Shaping a minibinder against alkylmercury lyase

This site on alkylmercury lyase from Chloroflexota poses a mixed chemical problem. A binder has to cover small aliphatic residues and bulky aromatic rings while accommodating the polar and charged groups beside them. All structures and binding effects described here were computed, not measured.

Target sequence: MNDTLLWQTRTFVYSHFADTTHPPSVDETAAHFNITTNEASGLYKELHNRHAFFLEPETLTIRMANPFSGIPTDFKVHANGKTYFANCAWDMLGIPAALHCDAVIDAVCTESNETVKLEVKNGNIYALGGVPAAEDGDGSSLLVHFPLPFARWYDDLVFT

Starting minibinder, 64 residues: MKYLKYIYDYFKDMAIKMGFEDDPEFIRITTLLDEMSKRLDDNMSREEVFDYIDLLHQLQDLMN

Here is the predicted structure of the unmutated complex.
Amino acid sequence: MNDTLLWQTRTFVYSHFADTTHPPSVDETAAHFNITTNEASGLYKELHNRHAFFLEPETLTIRMANPFSGIPTDFKVHANGKTYFANCAWDMLGIPAALHCDAVIDAVCTESNETVKLEVKNGNIYALGGVPAAEDGDGSSLLVHFPLPFARWYDDLVFT
Amino acid sequence: MKYLKYIYDYFKDMAIKMGFEDDPEFIRITTLLDEMSKRLDDNMSREEVFDYIDLLHQLQDLMN
């Protein structure tokens, strides 16, 4: 397996996801690199075996390429006029980090089924509903409280 | 980008408390994440951020 083409394929998959909200098909990848469908399938299977993304074995469809989900989830990230689905709860913060952009996040808590709305603005996270902003004594930065109270809320909401 | 660092610090502390600090995979993953965290800023490329997120997932998977 050509390692250069393998990692170029990973880069293309993630860029296509970022630009379109969907993974490229095997056919789209084959066309992009001007290779056969069998060669593109082999690249997908190798990247799956190396845990670069999760491949649906029957269709060779990319189901998951962290932070992106290839299928709808309860973790919607609205950014750049597009809607992305995050693979798991903390991935919903990874998407705007990778895109270097602001975002509005609509999530559903797995434990309570309550909706949570967050905003990522200028690299900061703000609760728009369901989670209070940081409450520390300095009052000047929401991120001062973010490490501990948000992490406990985040664990309760999404990791269990 | 500092909220990714917060997630990393949280996972690293949890893995240490669970007893993974001498695990070769923990050492490999955290060595890479520690180095990348020194350069974690708005100039980090989109590909570098994806690599950071992938390593975070590897750290999370180690604890499962």

The binder met the target mainly through helices 1 and 3. The first mutant changed L to M at position 4, which lay against target A97, and D to N at position 51, which formed a salt bridge with target R10. The pair was predicted to stabilize the complex and was carried forward. M4 reached target G94 as well as A97, and N51 hydrogen-bonded to R10, although binder E47 lost its hydrogen bond to target T11. Methionine's reach may have helped cover the space above the glycine.

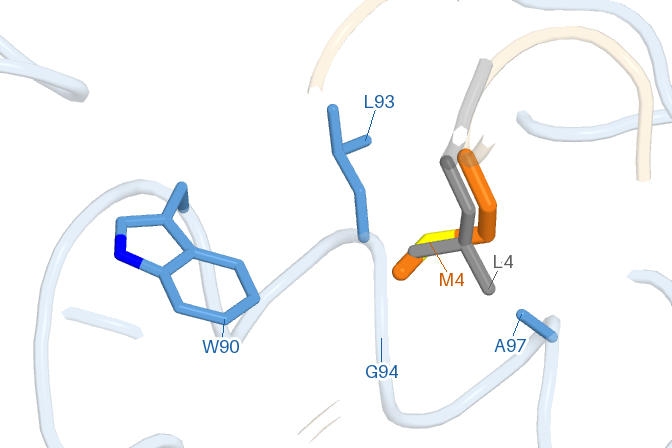
L to M at position 4 near target W90, L93, G94 and A97, with the old side chain gray, the new one orange and target residues blue. Dashes in these pictures mark polar contacts in a single prediction; the text follows the consensus of the predictions, so the two can differ.

Next came R to K at position 39, a loop site without steady target contact, and V to M at position 49, which rested on target A97 and A98. These were predicted to stabilize the complex, giving a new best design so far. K39 remained unengaged and M49 touched the same alanines, so a snugger fit there is plausible, but the contacts do not explain the gain.

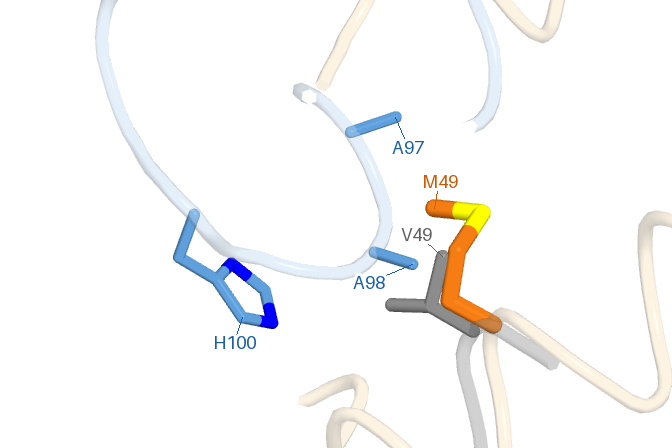
V to M at position 49, beside target A97, A98 and H100.

In helix 3, H to N at position 57 accompanied Q to W at position 60. The histidine had touched target N66, W90 and D91, hydrogen-bonding to D91, and the glutamine had hydrogen-bonded to W90. The prediction was a less stable complex. N57 still met N66 and W90, but W60 found no steady partner and binder I53 lost N66. Losing the hydrogen bonds probably contributed.

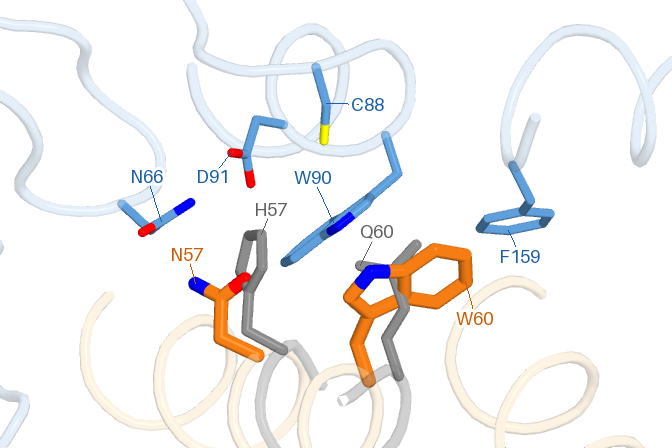
H to N at position 57 and Q to W at position 60, with target N66, W90 and D91.

In helix 1, Y to V at position 6 and Y to N at position 10 replaced tyrosines that by then made no steady target contact. Predicted stability was about the same, and neither substitution was kept. The replacements did not engage the target either.

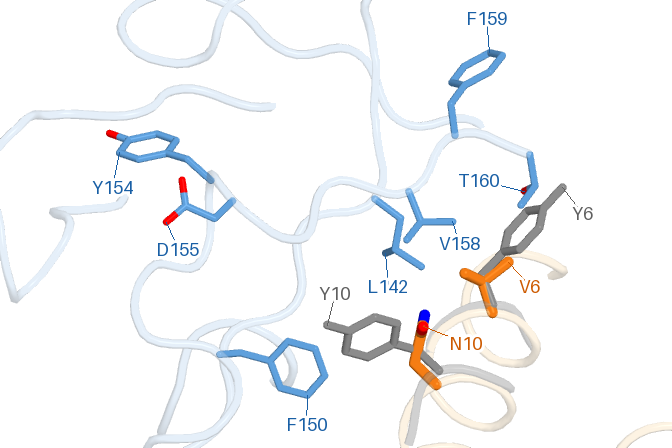
Y to V at position 6 and Y to N at position 10, with target F150, Y154 and D155.

I to V at position 53 shortened a side chain nestled among target N66, P67, W90 and G94. This alone was predicted to destabilize the complex greatly. Valine lost G94 while retaining the other partners, and binder H57 gained a hydrogen bond to N66. Isoleucine's extra carbon likely filled a hollow left by glycine's lack of a side chain.

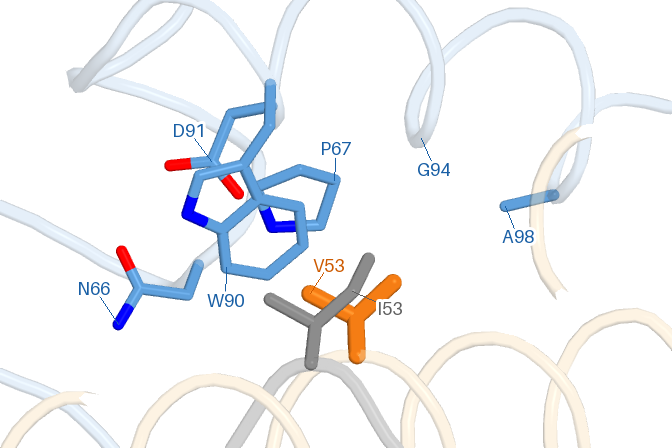
I to V at position 53, among target N66, P67, W90 and G94.

Another mutant combined M to Q at position 1 with I to T at position 7. The methionine had touched target A97, H100 and G123, and the isoleucine target W90 and L93. A large destabilization was predicted. Q1 gave up G123 and hydrogen-bonded to H100 and the A97 backbone, while T7 lost L93. Those bonds, and added packing by binder M4, apparently could not repay the loss of nonpolar surface.

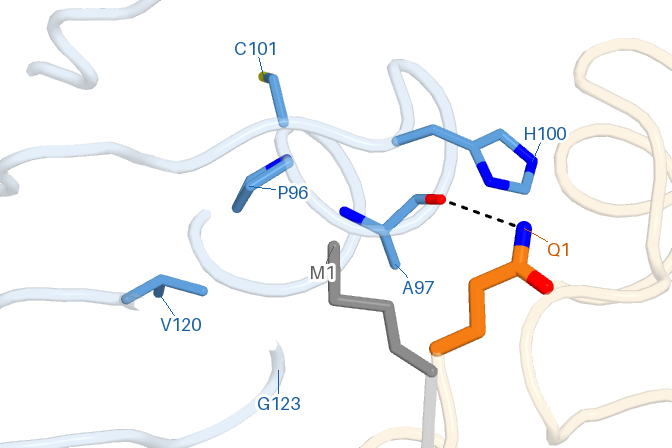
M to Q at position 1, near target A97, H100 and G123.

E to N at position 47 replaced a glutamate that was again hydrogen-bonded to target T11. The modelled complex was about as stable as before, and glutamate stayed. Asparagine only grazed T11, suggesting that the bond was worth little.

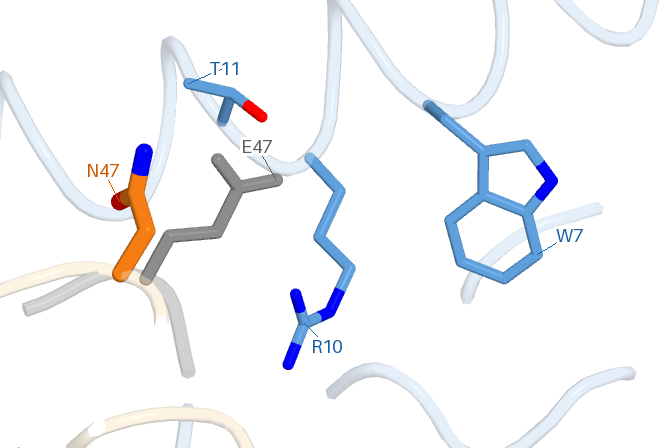
E to N at position 47, with target W7, R10 and T11.

R to Y at position 46 removed an arginine that lay along target A18 and A98 and formed a salt bridge with D19. The substitution was predicted to destabilize the complex severely. Tyrosine met target A98 and L99 but neither A18 nor D19, and a neutral ring presumably could not replace the charge pairing.

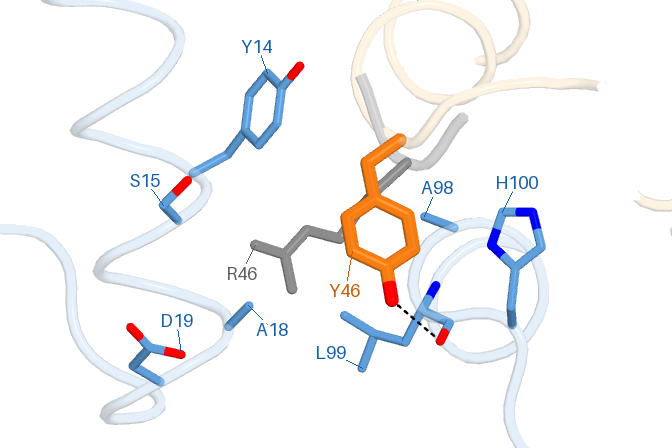
R to Y at position 46, with target A18, D19, A98 and L99.

The same arginine was changed in a mutant pairing R to K at position 46 with N to F at position 51, the hydrogen-bond partner of target R10. Together they were predicted to destabilize the complex. Lysine lay against target L99 and H100 without bridging to D19, and F51 had no lasting contact. Positive charge alone seemed insufficient at 46, though losing the R10 bond may also have mattered.

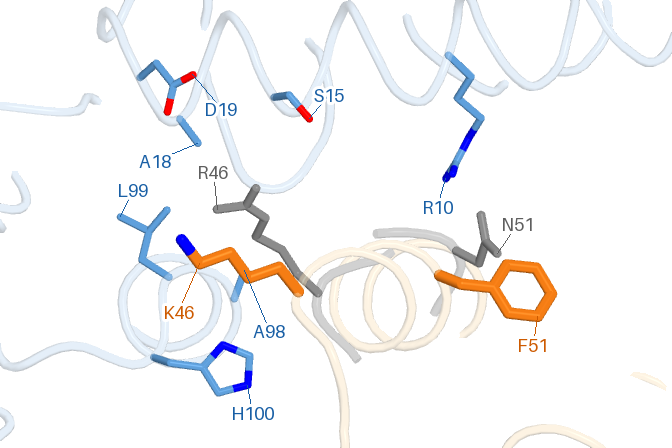
R to K at position 46 and N to F at position 51, with target R10, D19, L99 and H100.

Y to N at position 10, still unengaged, was then paired with M to L at position 44, a loop residue whose backbone hydrogen-bonded to target H100. This left predicted stability essentially unchanged and was not adopted. N10 found no partner, and L44 preserved the bond, as a main-chain interaction would allow.

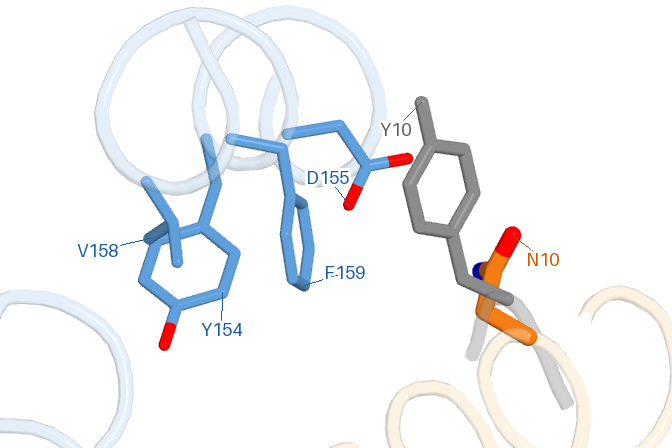
Y to N at position 10, near target Y154, D155, V158 and F159.

M to Q at position 44 and E to F at position 47 altered the residues bonded to target H100 and T11, respectively. The pair was predicted neither to stabilize nor to destabilize the complex appreciably, and was set aside. Q44 kept the backbone bond, F47 lay against target T11 and Y14, and binder M1 reached target P96. The contacts do not show why the added packing brought no benefit.

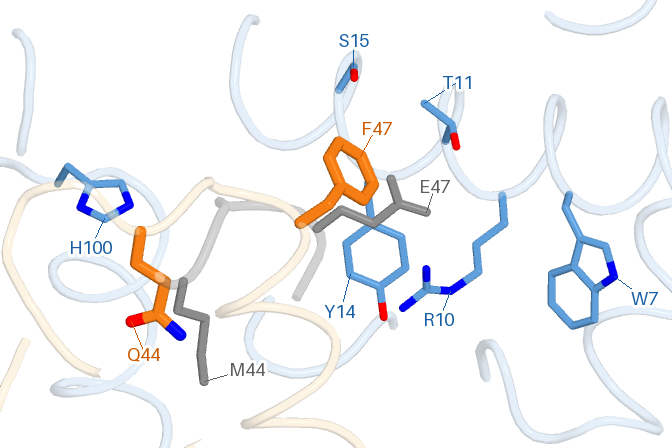
E to F at position 47 and M to Q at position 44, with target T11, Y14 and H100.

M to L at position 14 changed a helix 1 residue with no persistent target partner. The computed effect was negligible, so methionine remained. Leucine likewise made no steady contact.

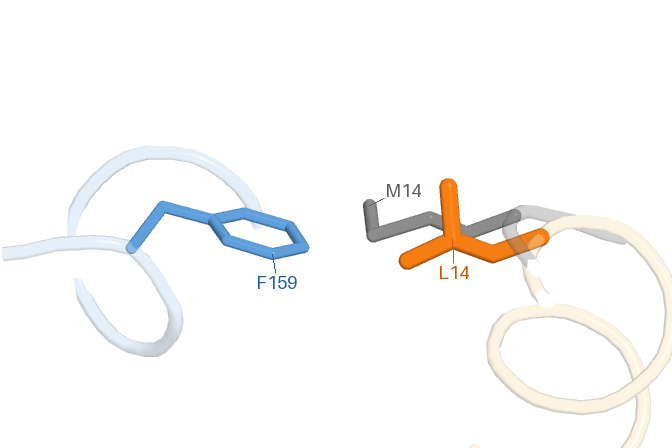
M to L at position 14, with target F159.

M to L at position 4 was tried with F to Y at position 11. The methionine had covered target G94 and A97, and the phenylalanine had leaned on target W90. The complex was predicted to be much less stable. L4 lost G94 and Y11 scarcely reached W90, while binder I7 lost target W90 and L93 and binder R46 lost target A18. Helix 1 may have seated less well as a whole.

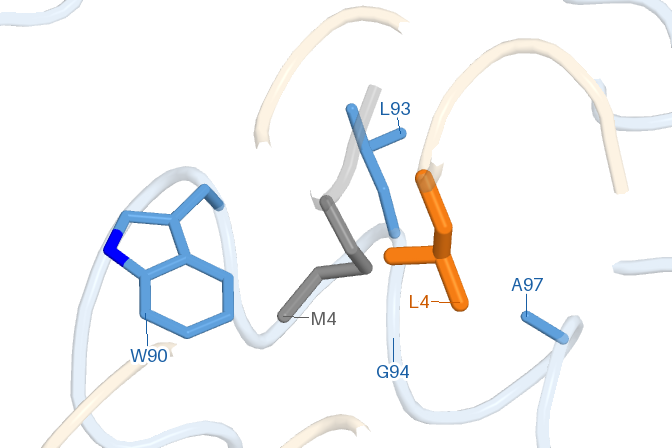
M to L at position 4, near target W90, L93, G94 and A97.

E to M at position 47 exchanged the hydrogen-bond partner of target T11 for a flexible, nonpolar side chain. It was predicted to stabilize the complex, and this mutant became the best design so far. M47 settled against target T11 and Y14. Phenylalanine had reached both without a gain, so methionine may have fitted their shape better, although that earlier mutant also changed position 44.

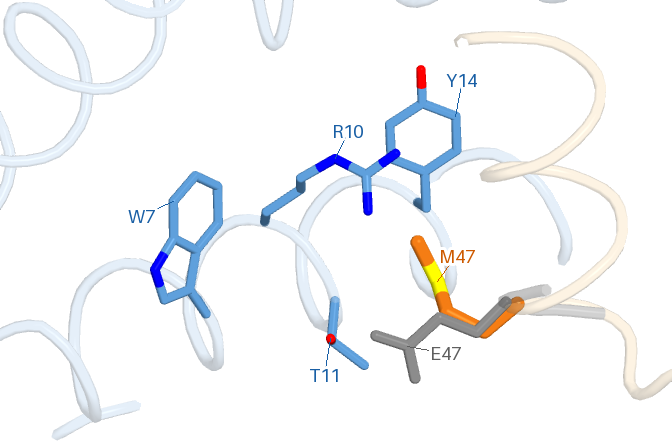
E to M at position 47, with target W7, R10, T11 and Y14.

M to L at position 4, over target G94 and A97, was next combined with Y to F at position 10, where tyrosine now touched target P149. Destabilization was the predicted result. F10 met target Y154 instead, and leucine again missed G94. This supported a preference for methionine at 4, though no mutant changed that position alone.

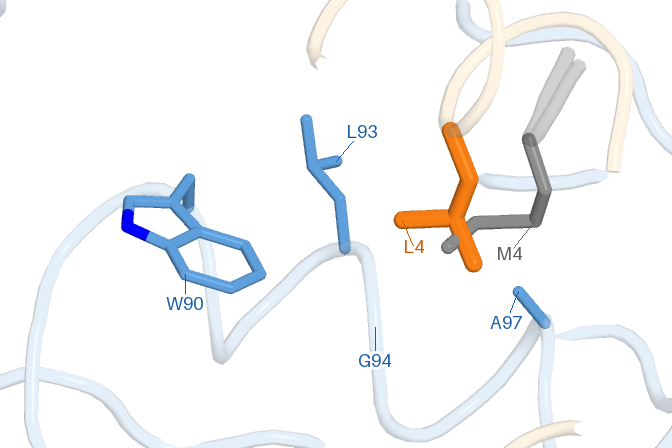
M to L at position 4, beside target G94 and A97.

F to Y at position 50 and I to R at position 53 altered neighbors on helix 3. The phenylalanine had contacted target Y14, P67, F68 and A98, and the isoleucine target N66, P67, W90 and G94. The pair was predicted to destabilize the complex greatly. The binder could not be placed reliably, leaving its new contacts unknown. Burying a hydroxyl and a long charged group against this largely nonpolar surface would probably be costly.

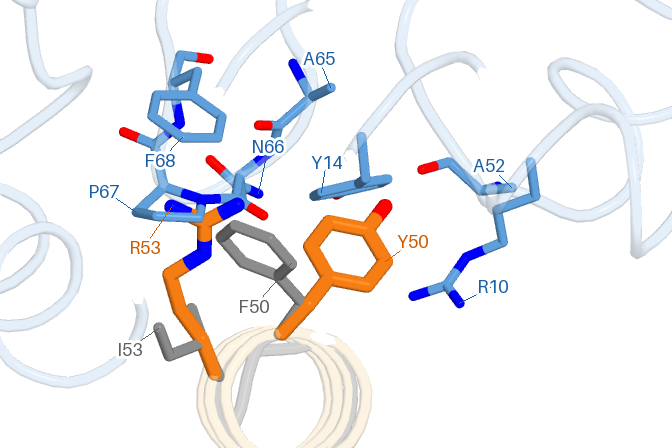
I to R at position 53 and F to Y at position 50, laid onto the earlier design's pose near target Y14, N66, P67 and F68.

M to A at position 44 and M to S at position 47 trimmed the loop residue bonded to target H100 and the side chain covering target T11 and Y14. Predicted stability fell sharply. A44 retained the backbone bond, but S47 only brushed T11 and binder R46 lost target A18. Lost packing at 47 likely contributed, yet asparagine had been tolerated there in place of glutamate, so shrinking residue 44 may also have counted.

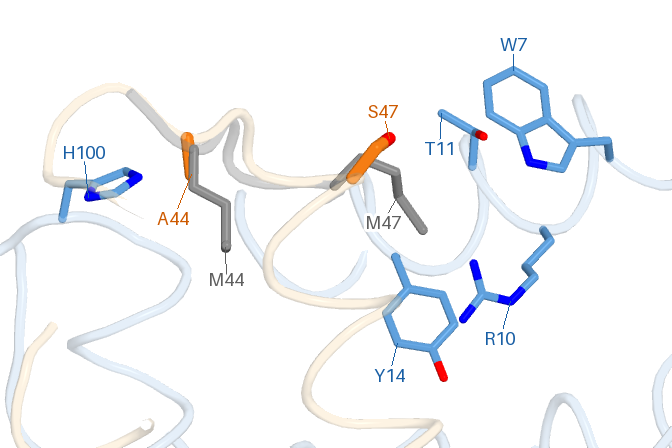
M to S at position 47 and M to A at position 44, with target T11, Y14 and H100.

The best design overall carried L to M at position 4, R to K at 39, E to M at 47, V to M at 49 and D to N at 51. Its interface was modelled with confidence, and its complex was predicted to be far more stable than the starting one.

Final sequence: MKYMKYIYDYFKDMAIKMGFEDDPEFIRITTLLDEMSKKLDDNMSRMEMFNYIDLLHQLQDLMN

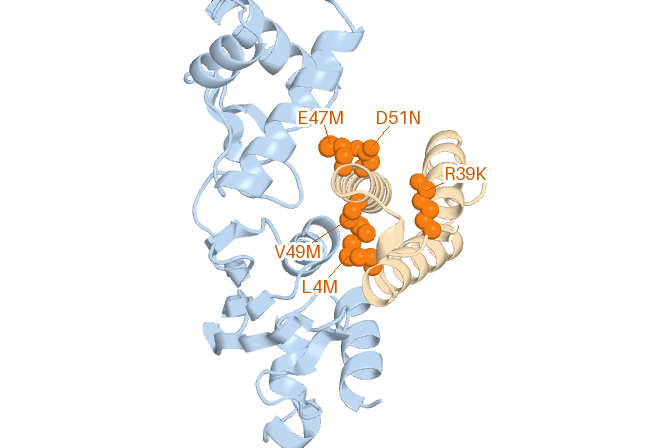
The final complex, with the target pale blue, the binder pale orange and side chains that differ from the start as orange spheres.

Against this target, the predictions favored nonpolar side chains long enough to cover the surface around target W90, G94, A97 and A98. Binder I53 was the clearest case, while support for M4, I7, F11, M49 and F50 came from paired substitutions. Binder Y3, never varied, added packing and hydrogen bonds to the target backbone, and methionine was the favored residue at 47, against target T11 and Y14. Around this packing, the preferred designs had binder R46 paired with target D19, and hydrogen bonds from binder N51, H57 and Q60 to target R10, D91 and W90, respectively. Binder positions 6, 10 and 14 appeared more tolerant, and 44 accepted leucine or glutamine. The predictions disfavored shortening the central nonpolar side chains, making them polar or charged, and trading the flanking salt bridge or the hydrogen bonds at 57 and 60 for other contacts or aromatic bulk.